The target is an iron-sulfur cluster assembly accessory protein from Actinomycetota.

Target sequence: MNPTETKPDTIGITEMAADKVRELLDRETSAAPEDHEGKAYALRIAVQPGGCAGLRYALYFDDRQLEGDLIESLHGVEIRVDKMSSPYLKGAEVDYIDGLQQSGFTINNPNSKGTCACGDSAQF

Starting minibinder sequence: SHLEFFEEYGKDNFKEVEEKYGDYVDRFIERMKSLSHDERYETIYSIVELADYMQYKFLMYLLYRIAKEVNDPDVRRLSLLNARMIYNEFAN

This is the structural model for those sequences.
Amino acid sequence: MNPTETKPDTIGITEMAADKVRELLDRETSAAPEDHEGKAYALRIAVQPGGCAGLRYALYFDDRQLEGDLIESLHGVEIRVDKMSSPYLKGAEVDYIDGLQQSGFTINNPNSKGTCACGDSAQF
Amino acid sequence: SHLEFFEEYGKDNFKEVEEKYGDYVDRFIERMKSLSHDERYETIYSIVELADYMQYKFLMYLLYRIAKEVNDPDVRRLSLLNARMIYNEFAN
């Protein structure tokens, strides 16, 4: 038994990633300023079958709350993780890389044993 | 706006997908119009979950078509936000 693999029970997001999420949300809200009661979009993160390592991350916007969601609010961004995905993502951190050749969201996940070269899939 | 982004992006990037899959997407859109609001949301969720380096352009095109042709402001907003997320994750 390896007690050093205890994971935090929440998910994080860097200020860089949160800034990007807010930018994307603000741009769409400003272009179509239709206020809907309870329509606050969150960043939903899921672990799905697929990818070269067998499981992959899916990041998307969702305004629903599902039963059993892990919900965190950091840096003005709400993150939601469904109950099936949350055991894989507790202790992980969403970051955003703004590189010269490529940019995008990344998941730094201590629960992962490895990832594909592309960084979008993980082995648990 | 994200709609304007995809109008410009699509000029060079959706032609092949439209030629290969346009009939399928036409039928998919017709099916989407017959769904309830909740079913439309679940469908968009399923599309976003399928995105990877092999399919991302087709799925962006599909979401773009949904946003333009399914007359539901919530679906349009959800579709465009998520098409842009797929772009940021796989296309840039």
């Amino acid at each position: 038994m390896n007690p050093t693999e205890t994971k935090p029970d929440t998910i994080g997001i860097t200020e860089m990633a949160a800034d990007k999420v807010r930018e994307l949300l603000d741009r769409e809200t400003s272009a179509a300023p239709e206020d809907h009661e309870g329509k606050a979009y969150a960043l939903r993160i899921a672990v799905q079958p697929g990818g070269c390592a067998g499981l992959r991350y899916a990041l998307y916007f969702d305004d629903r709350q599902l039963e059993g969601d892990l919900i965190e609010s950091l840096h003005g961004v709400e993150i939601r993780v469904d109950k099936m995905s949350s055991p894989y993502l507790k202790g992980a951190e969403v970051d955003y890389i703004d590189g010269l050749q490529q940019s995008g969201f990344t998941i730094n996940n201590p629960n992962s044993k490895g990832t594909c070269a592309c960084g979008d899939s993980a082995q648990f | 706006s994200h709609l304007e982004f995809f109008e410009e992006y699509g000029k060079d990037n959706f032609k092949e997908v439209e030629e290969k899959y346009g009939d399928y997407v036409d039928r998919f859109i017709e099916r989407m119009k017959s769904l309830s609001h909740d079913e439309r949301y679940e469908t968009i969720y399923s599309i976003v979950e399928l995105a990877d380096y092999m399919q991302y352009k087709f799925l962006m095109y599909l979401l773009y078509r949904i946003a333009k042709e399914v007359n539901d402001p919530d679906v349009r907003r959800l579709s465009l936000l998520n098409a842009r997320m797929i772009y940021n994750e796989f296309a840039n």

Nothing here is assayed; all structures and effects on binding are a model's predictions.

Glu89Ile against the target: predicted to be strongly favorable. In the starting binder, Glu89 on helix 4 sits near the target's Asp120, another negative charge. Isoleucine instead rests against target Leu59 and Phe105, so the gain probably comes from exchanging repulsion for hydrophobic contact. Elsewhere, binder Tyr41 and Tyr45 gain hydrogen bonds, while binder Tyr53 loses its bond to target Asp120. This variant becomes the incumbent.

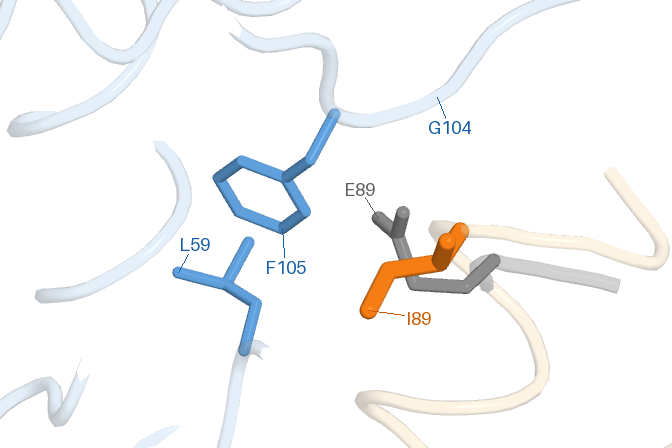
Glu89Ile, with the old side chain in gray, the new one in orange, and target Leu59, Gly104 and Phe105 in blue. Only one of the repeated predictions is pictured each time, with dashes for its possible hydrogen bonds; some don't hold up in repeat predictions, and the text doesn't count them.

When Leu81Ala is modeled, the complex is greatly destabilized relative to the incumbent. Leu81, on binder helix 4, nestles among target Leu25, Glu28, Tyr41 and Phe61. With alanine, the binder cannot be placed reliably. A methyl group is probably too small to fill this largely hydrophobic site, and leucine stays.

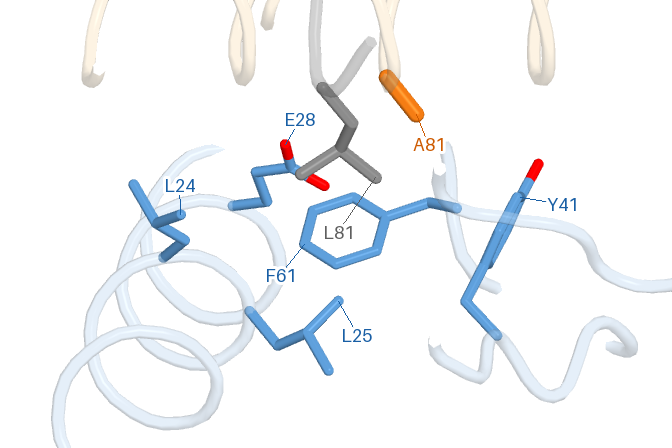
Leu81Ala among target Leu24, Leu25, Glu28, Tyr41 and Phe61.

The interaction made by the Leu81Asn variant is predicted to lose much of the incumbent's strength. No dependable binding arrangement emerges. Asparagine is close to leucine in size, which suggests that bulk alone is insufficient: its amide would have to shed water to lie against target Leu25 and Phe61. The substitution is dropped.

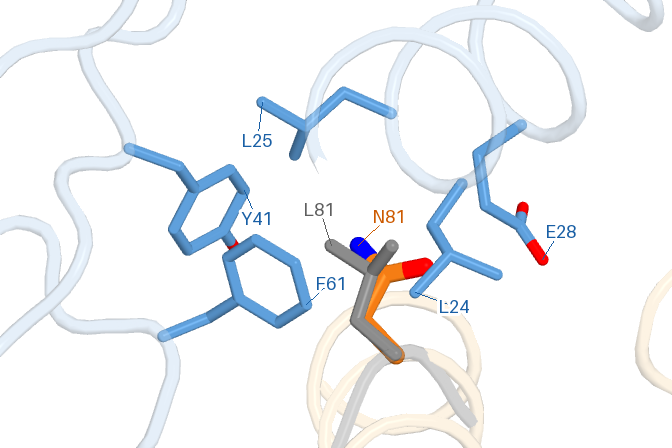
Leu81Asn laid onto the incumbent's pose, beside target Leu25, Glu28, Tyr41 and Phe61.

With Met85Glu, predicted binding goes down sharply. Met85 lies a turn beyond Leu81 on binder helix 4 and touches target Leu59, Phe61 and Phe105. The glutamate variant has no trustworthy placement, plausibly because burying a carboxylate among these nonpolar side chains is costly. The incumbent keeps methionine.

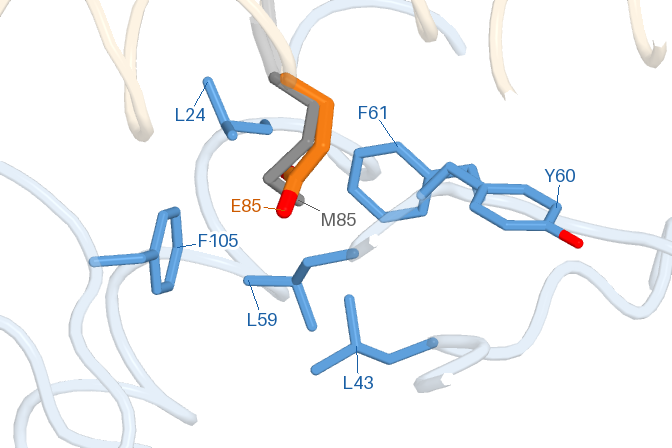
Met85Glu superimposed on the incumbent's pose, with target residues including Leu59, Phe61 and Phe105.

Ala51Val + Asp74Ala + Leu81Gln against the target: strongly unfavorable in the prediction. In the incumbent, the backbone of loop residue Ala51 hydrogen-bonds to target Arg56, Asp74 on helix 4 only grazes target Tyr41, and Leu81 fills its hydrophobic site. The variant's position on the target is uncertain. A polar glutamine at 81 is a likely contributor, given the asparagine result, but the three effects cannot be separated. None is carried forward.

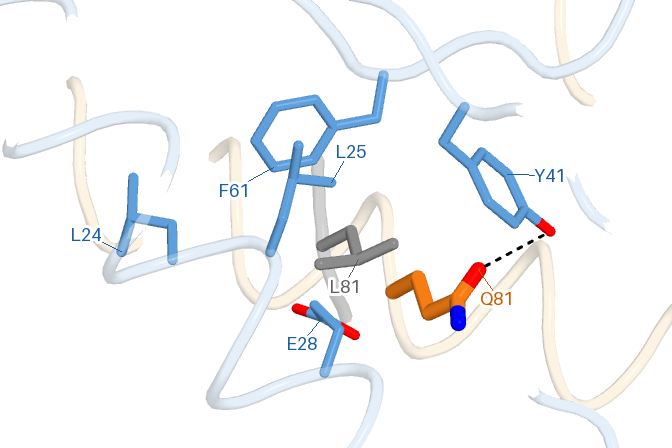
The Leu81Gln substitution, with target Leu24, Leu25, Glu28, Tyr41 and Phe61.

When the binder's Tyr41Asp is modeled, the complex is severely destabilized. This helix 2 tyrosine lies against target Asp63 and hydrogen-bonds both to it and to the target's own Tyr41. The model finds no convincing arrangement with aspartate, which would shorten the side chain and bring a negative charge toward Asp63. Lost bonds and repulsion may both contribute. The incumbent stands.

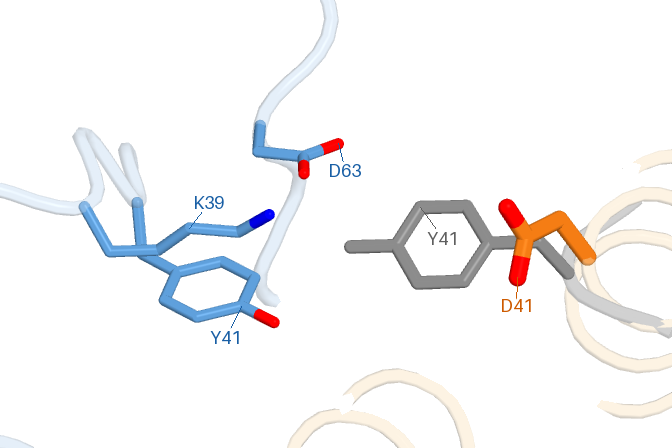
Binder Tyr41Asp laid onto the incumbent's pose, near target Lys39, Tyr41 and Asp63.

The Leu78Glu variant makes a far weaker computed interaction than the incumbent. Leu78, on binder helix 4, leans on target Tyr41. With glutamate the docking is unresolved, and a charged group is presumably a poor replacement for a compact nonpolar contact with that aromatic residue. Leucine is retained.

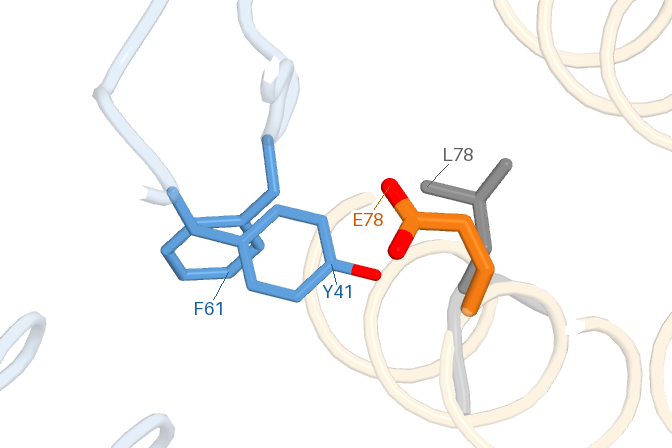
Leu78Glu overlaid on the incumbent's pose, next to target Tyr41 and Phe61.

With Arg77Gln + Asn82Leu + Phe90Ala, expected binding falls a long way. All three sit on binder helix 4. Gln77 replaces arginine's charge conflict with target Lys39 by a hydrogen bond to that residue's backbone, which looks helpful. However, Leu82 touches target Tyr60 and cannot reproduce asparagine's hydrogen bond to the backbone of target Phe61, while Ala90 gives up phenylalanine's contact with target Asp120. Binder Asn92 also loses contacts with target Tyr96 and Ser103. The losses apparently dominate, though no single substitution can be blamed, and the set is discarded.

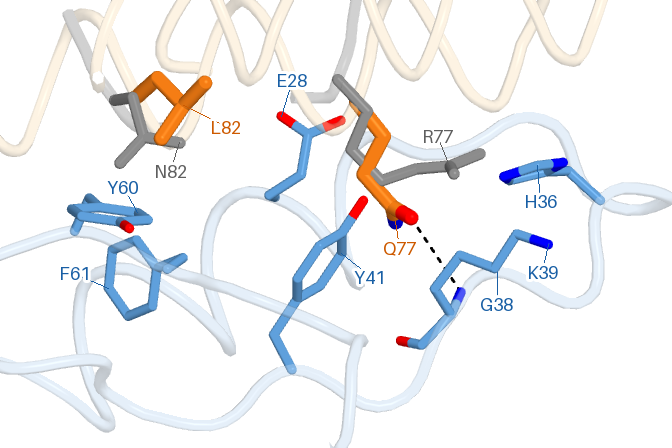
Arg77Gln + Asn82Leu, with target residues including Glu28, His36, Lys39, Tyr41, Tyr60 and Phe61.

Leu81Tyr against the target: computed to be highly unfavorable. Tyrosine still meets target Glu28 and Tyr41, but reaches His36 in place of Leu25 and Phe61, and the binder shifts. New hydrogen bonds form to target Glu28, Gln48 and Arg56, while binder His2 lets go of target Leu24 and Arg27. The ring seems too large for leucine's site, and the added polar contacts apparently fail to compensate. The incumbent is unchanged.

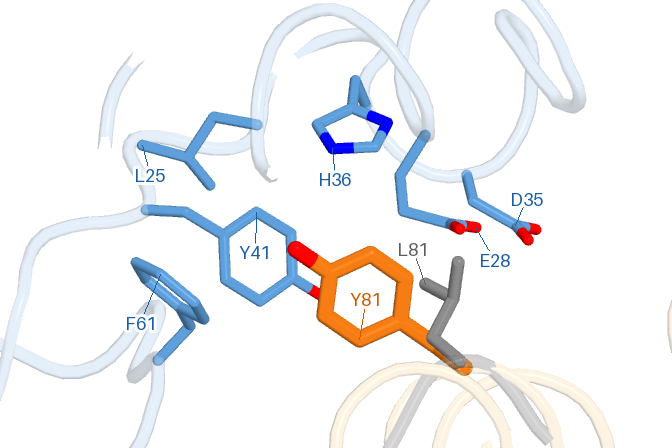
Leu81Tyr with the old binder laid onto the new pose, amid target Leu25, Glu28, His36, Tyr41 and Phe61.

When Leu81His is modeled, the complex is much less stable. No reliable geometry is found, but a flat, polar imidazole is probably ill suited to target Leu25 and Phe61. Taken together, the substitutions at binder position 81 suggest a need for both leucine's shape and its hydrophobicity. Leucine remains.

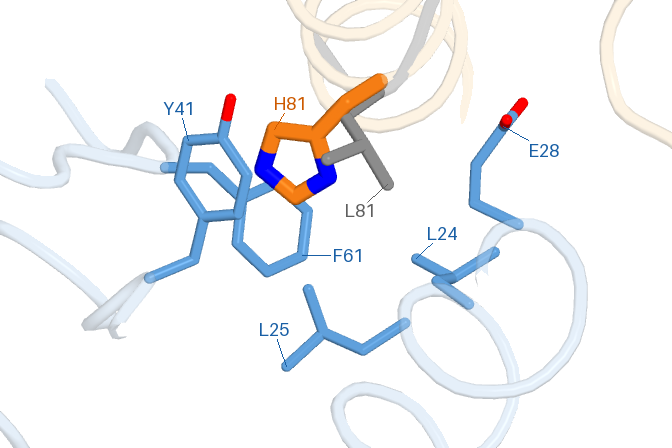
Leu81His placed on the incumbent's pose, with target Leu25, Glu28, Tyr41 and Phe61.

The interaction made by the Glu49Asp variant loses a great deal of predicted strength against the incumbent. Glu49, on binder helix 2, lies against target Tyr60 and hydrogen-bonds to it, forms a salt bridge with target Arg64, and bonds through its backbone to target Arg56. Aspartate keeps the charge, yet leaves the binder without a well-defined position. Being a methylene shorter, it may not reach the same partners. Glutamate is kept.

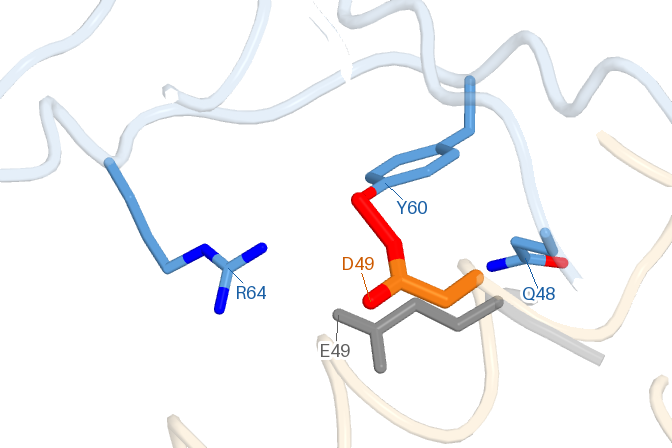
Glu49Asp beside target Gln48, Tyr60 and Arg64.

With Leu78Trp, modeled binding drops steeply. Leucine's contact with target Tyr41 gives way to an arrangement too uncertain to interpret. The indole may simply be too bulky; together with the glutamate result, this suggests that binder position 78 prefers a nonpolar side chain of moderate size. The incumbent holds.

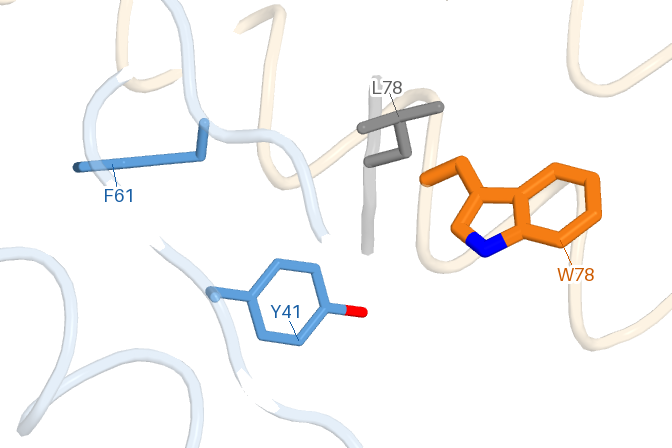
Leu78Trp next to target Tyr41 and Phe61.

His2Phe against the target: predicted to be favorable. On binder helix 1, both side chains lie against target Leu24, Arg27 and Glu28, although phenylalanine forfeits histidine's hydrogen bond to the Leu24 backbone. A more hydrophobic ring may better suit that leucine and the aliphatic stems of its charged neighbors. Farther away, binder Ile89 and Phe90 gain contact with target Phe124, while binder Tyr41 and Asn88 lose hydrogen bonds to target Tyr41 and Tyr96, respectively. His2Phe joins Glu89Ile in the incumbent.

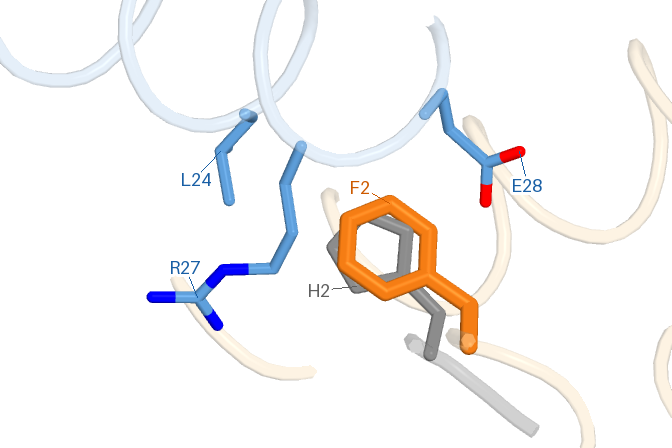
His2Phe alongside target Leu24, Arg27 and Glu28.

When Tyr41Arg + Asp52Gly + Arg84Glu is modeled, the complex is stabilized. On binder helix 2, Arg41 makes a salt bridge with target Asp63 where tyrosine made a hydrogen bond, despite approaching the positive target Lys39. In the binder's loop, Asp52 only brushes target Arg56, whereas Gly52 takes over Ala51's backbone hydrogen bond to it, and binder Glu49 and Tyr53 gain contacts around target Gln48 and Pro49. On helix 4, Glu84 touches target Leu24 and removes arginine's positive charge from beside target Lys20 and Arg27. Better charge matching and a more flexible loop could both help, but no substitution is tested alone. All three enter the incumbent.

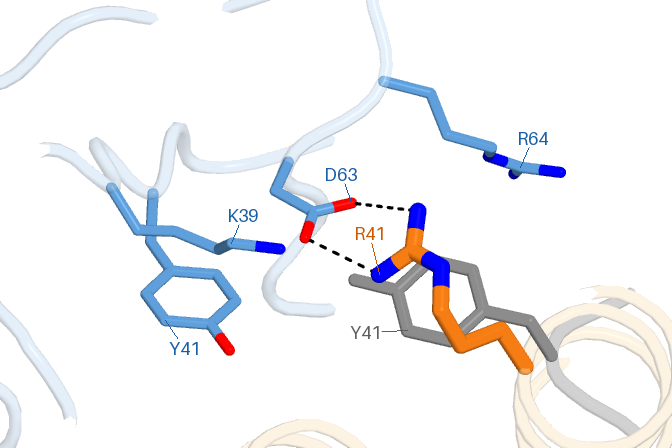
The binder's Tyr41Arg substitution, with target Lys39, Tyr41, Asp63 and Arg64.

The Tyr45His variant is expected to interact far more weakly than the incumbent. Tyr45, on binder helix 2, spans target Tyr60, Asp62 and Arg64 and hydrogen-bonds to Asp62 and Asp63, including the latter's backbone. Histidine retains only the Asp62 bond and the Arg64 contact, and the salt bridge from binder Glu42 to Arg64 disappears too. The smaller ring probably cannot cover this stretch of the target. Tyrosine stays.

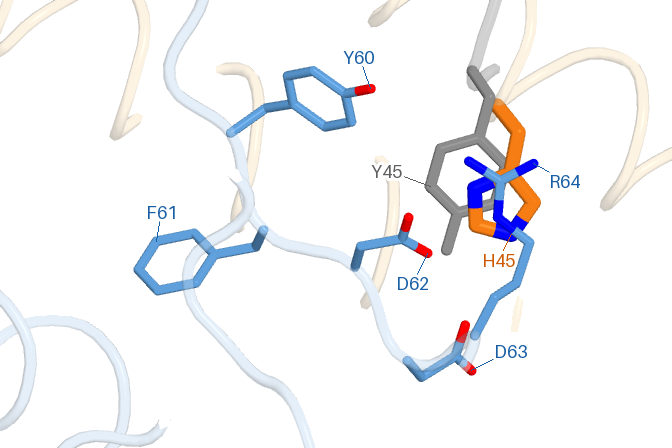
Tyr45His with target Tyr60, Phe61, Asp62, Asp63 and Arg64.

With Tyr53His, predicted binding stays about level. In the binder's loop, histidine preserves tyrosine's contact with target Arg56, but loses the contact with target Gln48 and the hydrogen bond to the backbone of target Pro49. The backbone bond from binder Glu49 to Gln48 also goes. These contacts seem to add little on balance. With no clear gain, the incumbent keeps tyrosine.

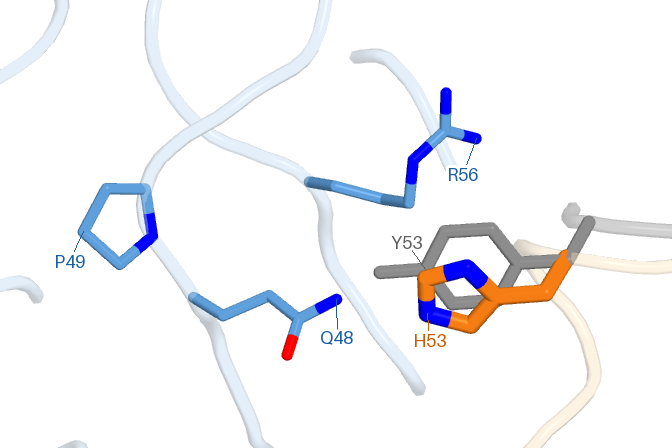
Tyr53His near target Gln48, Pro49 and Arg56.

The best design overall carries His2Phe + Tyr41Arg + Asp52Gly + Arg84Glu + Glu89Ile. It is predicted to bind far better than the starting design, and its interface is modeled with confidence.

Final sequence: SFLEFFEEYGKDNFKEVEEKYGDYVDRFIERMKSLSHDERRETIYSIVELAGYMQYKFLMYLLYRIAKEVNDPDVRRLSLLNAEMIYNIFAN

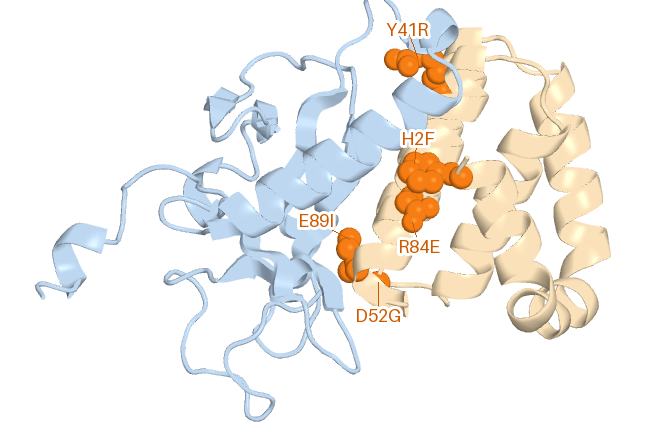
The whole final complex, with the target in pale blue, the binder in pale orange, and side chains that differ from the start as orange spheres.

The predictions favor a binder whose helix 4 presents a closely fitted hydrophobic face: Leu78 against target Tyr41, Leu81 against target Leu25, Tyr41 and Phe61, and Met85 and Ile89 against target Leu59 and Phe105. On helix 1, a nonpolar ring at position 2 suits the surface around target Leu24. Binder Asn82, which bonds to the target backbone, may also be worth preserving, though it is changed only in combination.

On helix 2, they favor side chains long enough to make polar contacts with the target from Tyr60 to Arg64, especially Tyr45 and Glu49. Binder Arg41, Gly52 and Glu84 are favored as a group, consistent with a positive charge facing target Asp63, an adaptable loop beside target Arg56, and no positive charge near target Lys20 and Arg27. Binder position 53 accepts either tyrosine or histidine.

The changes to avoid in the binder, by these predictions, are acidic residues at 41, 78, 85 or 89; tiny, polar or aromatic replacements for Leu81; a bulky ring at 78; and shorter side chains at 45 or 49, even when they keep the aromatic character or the charge.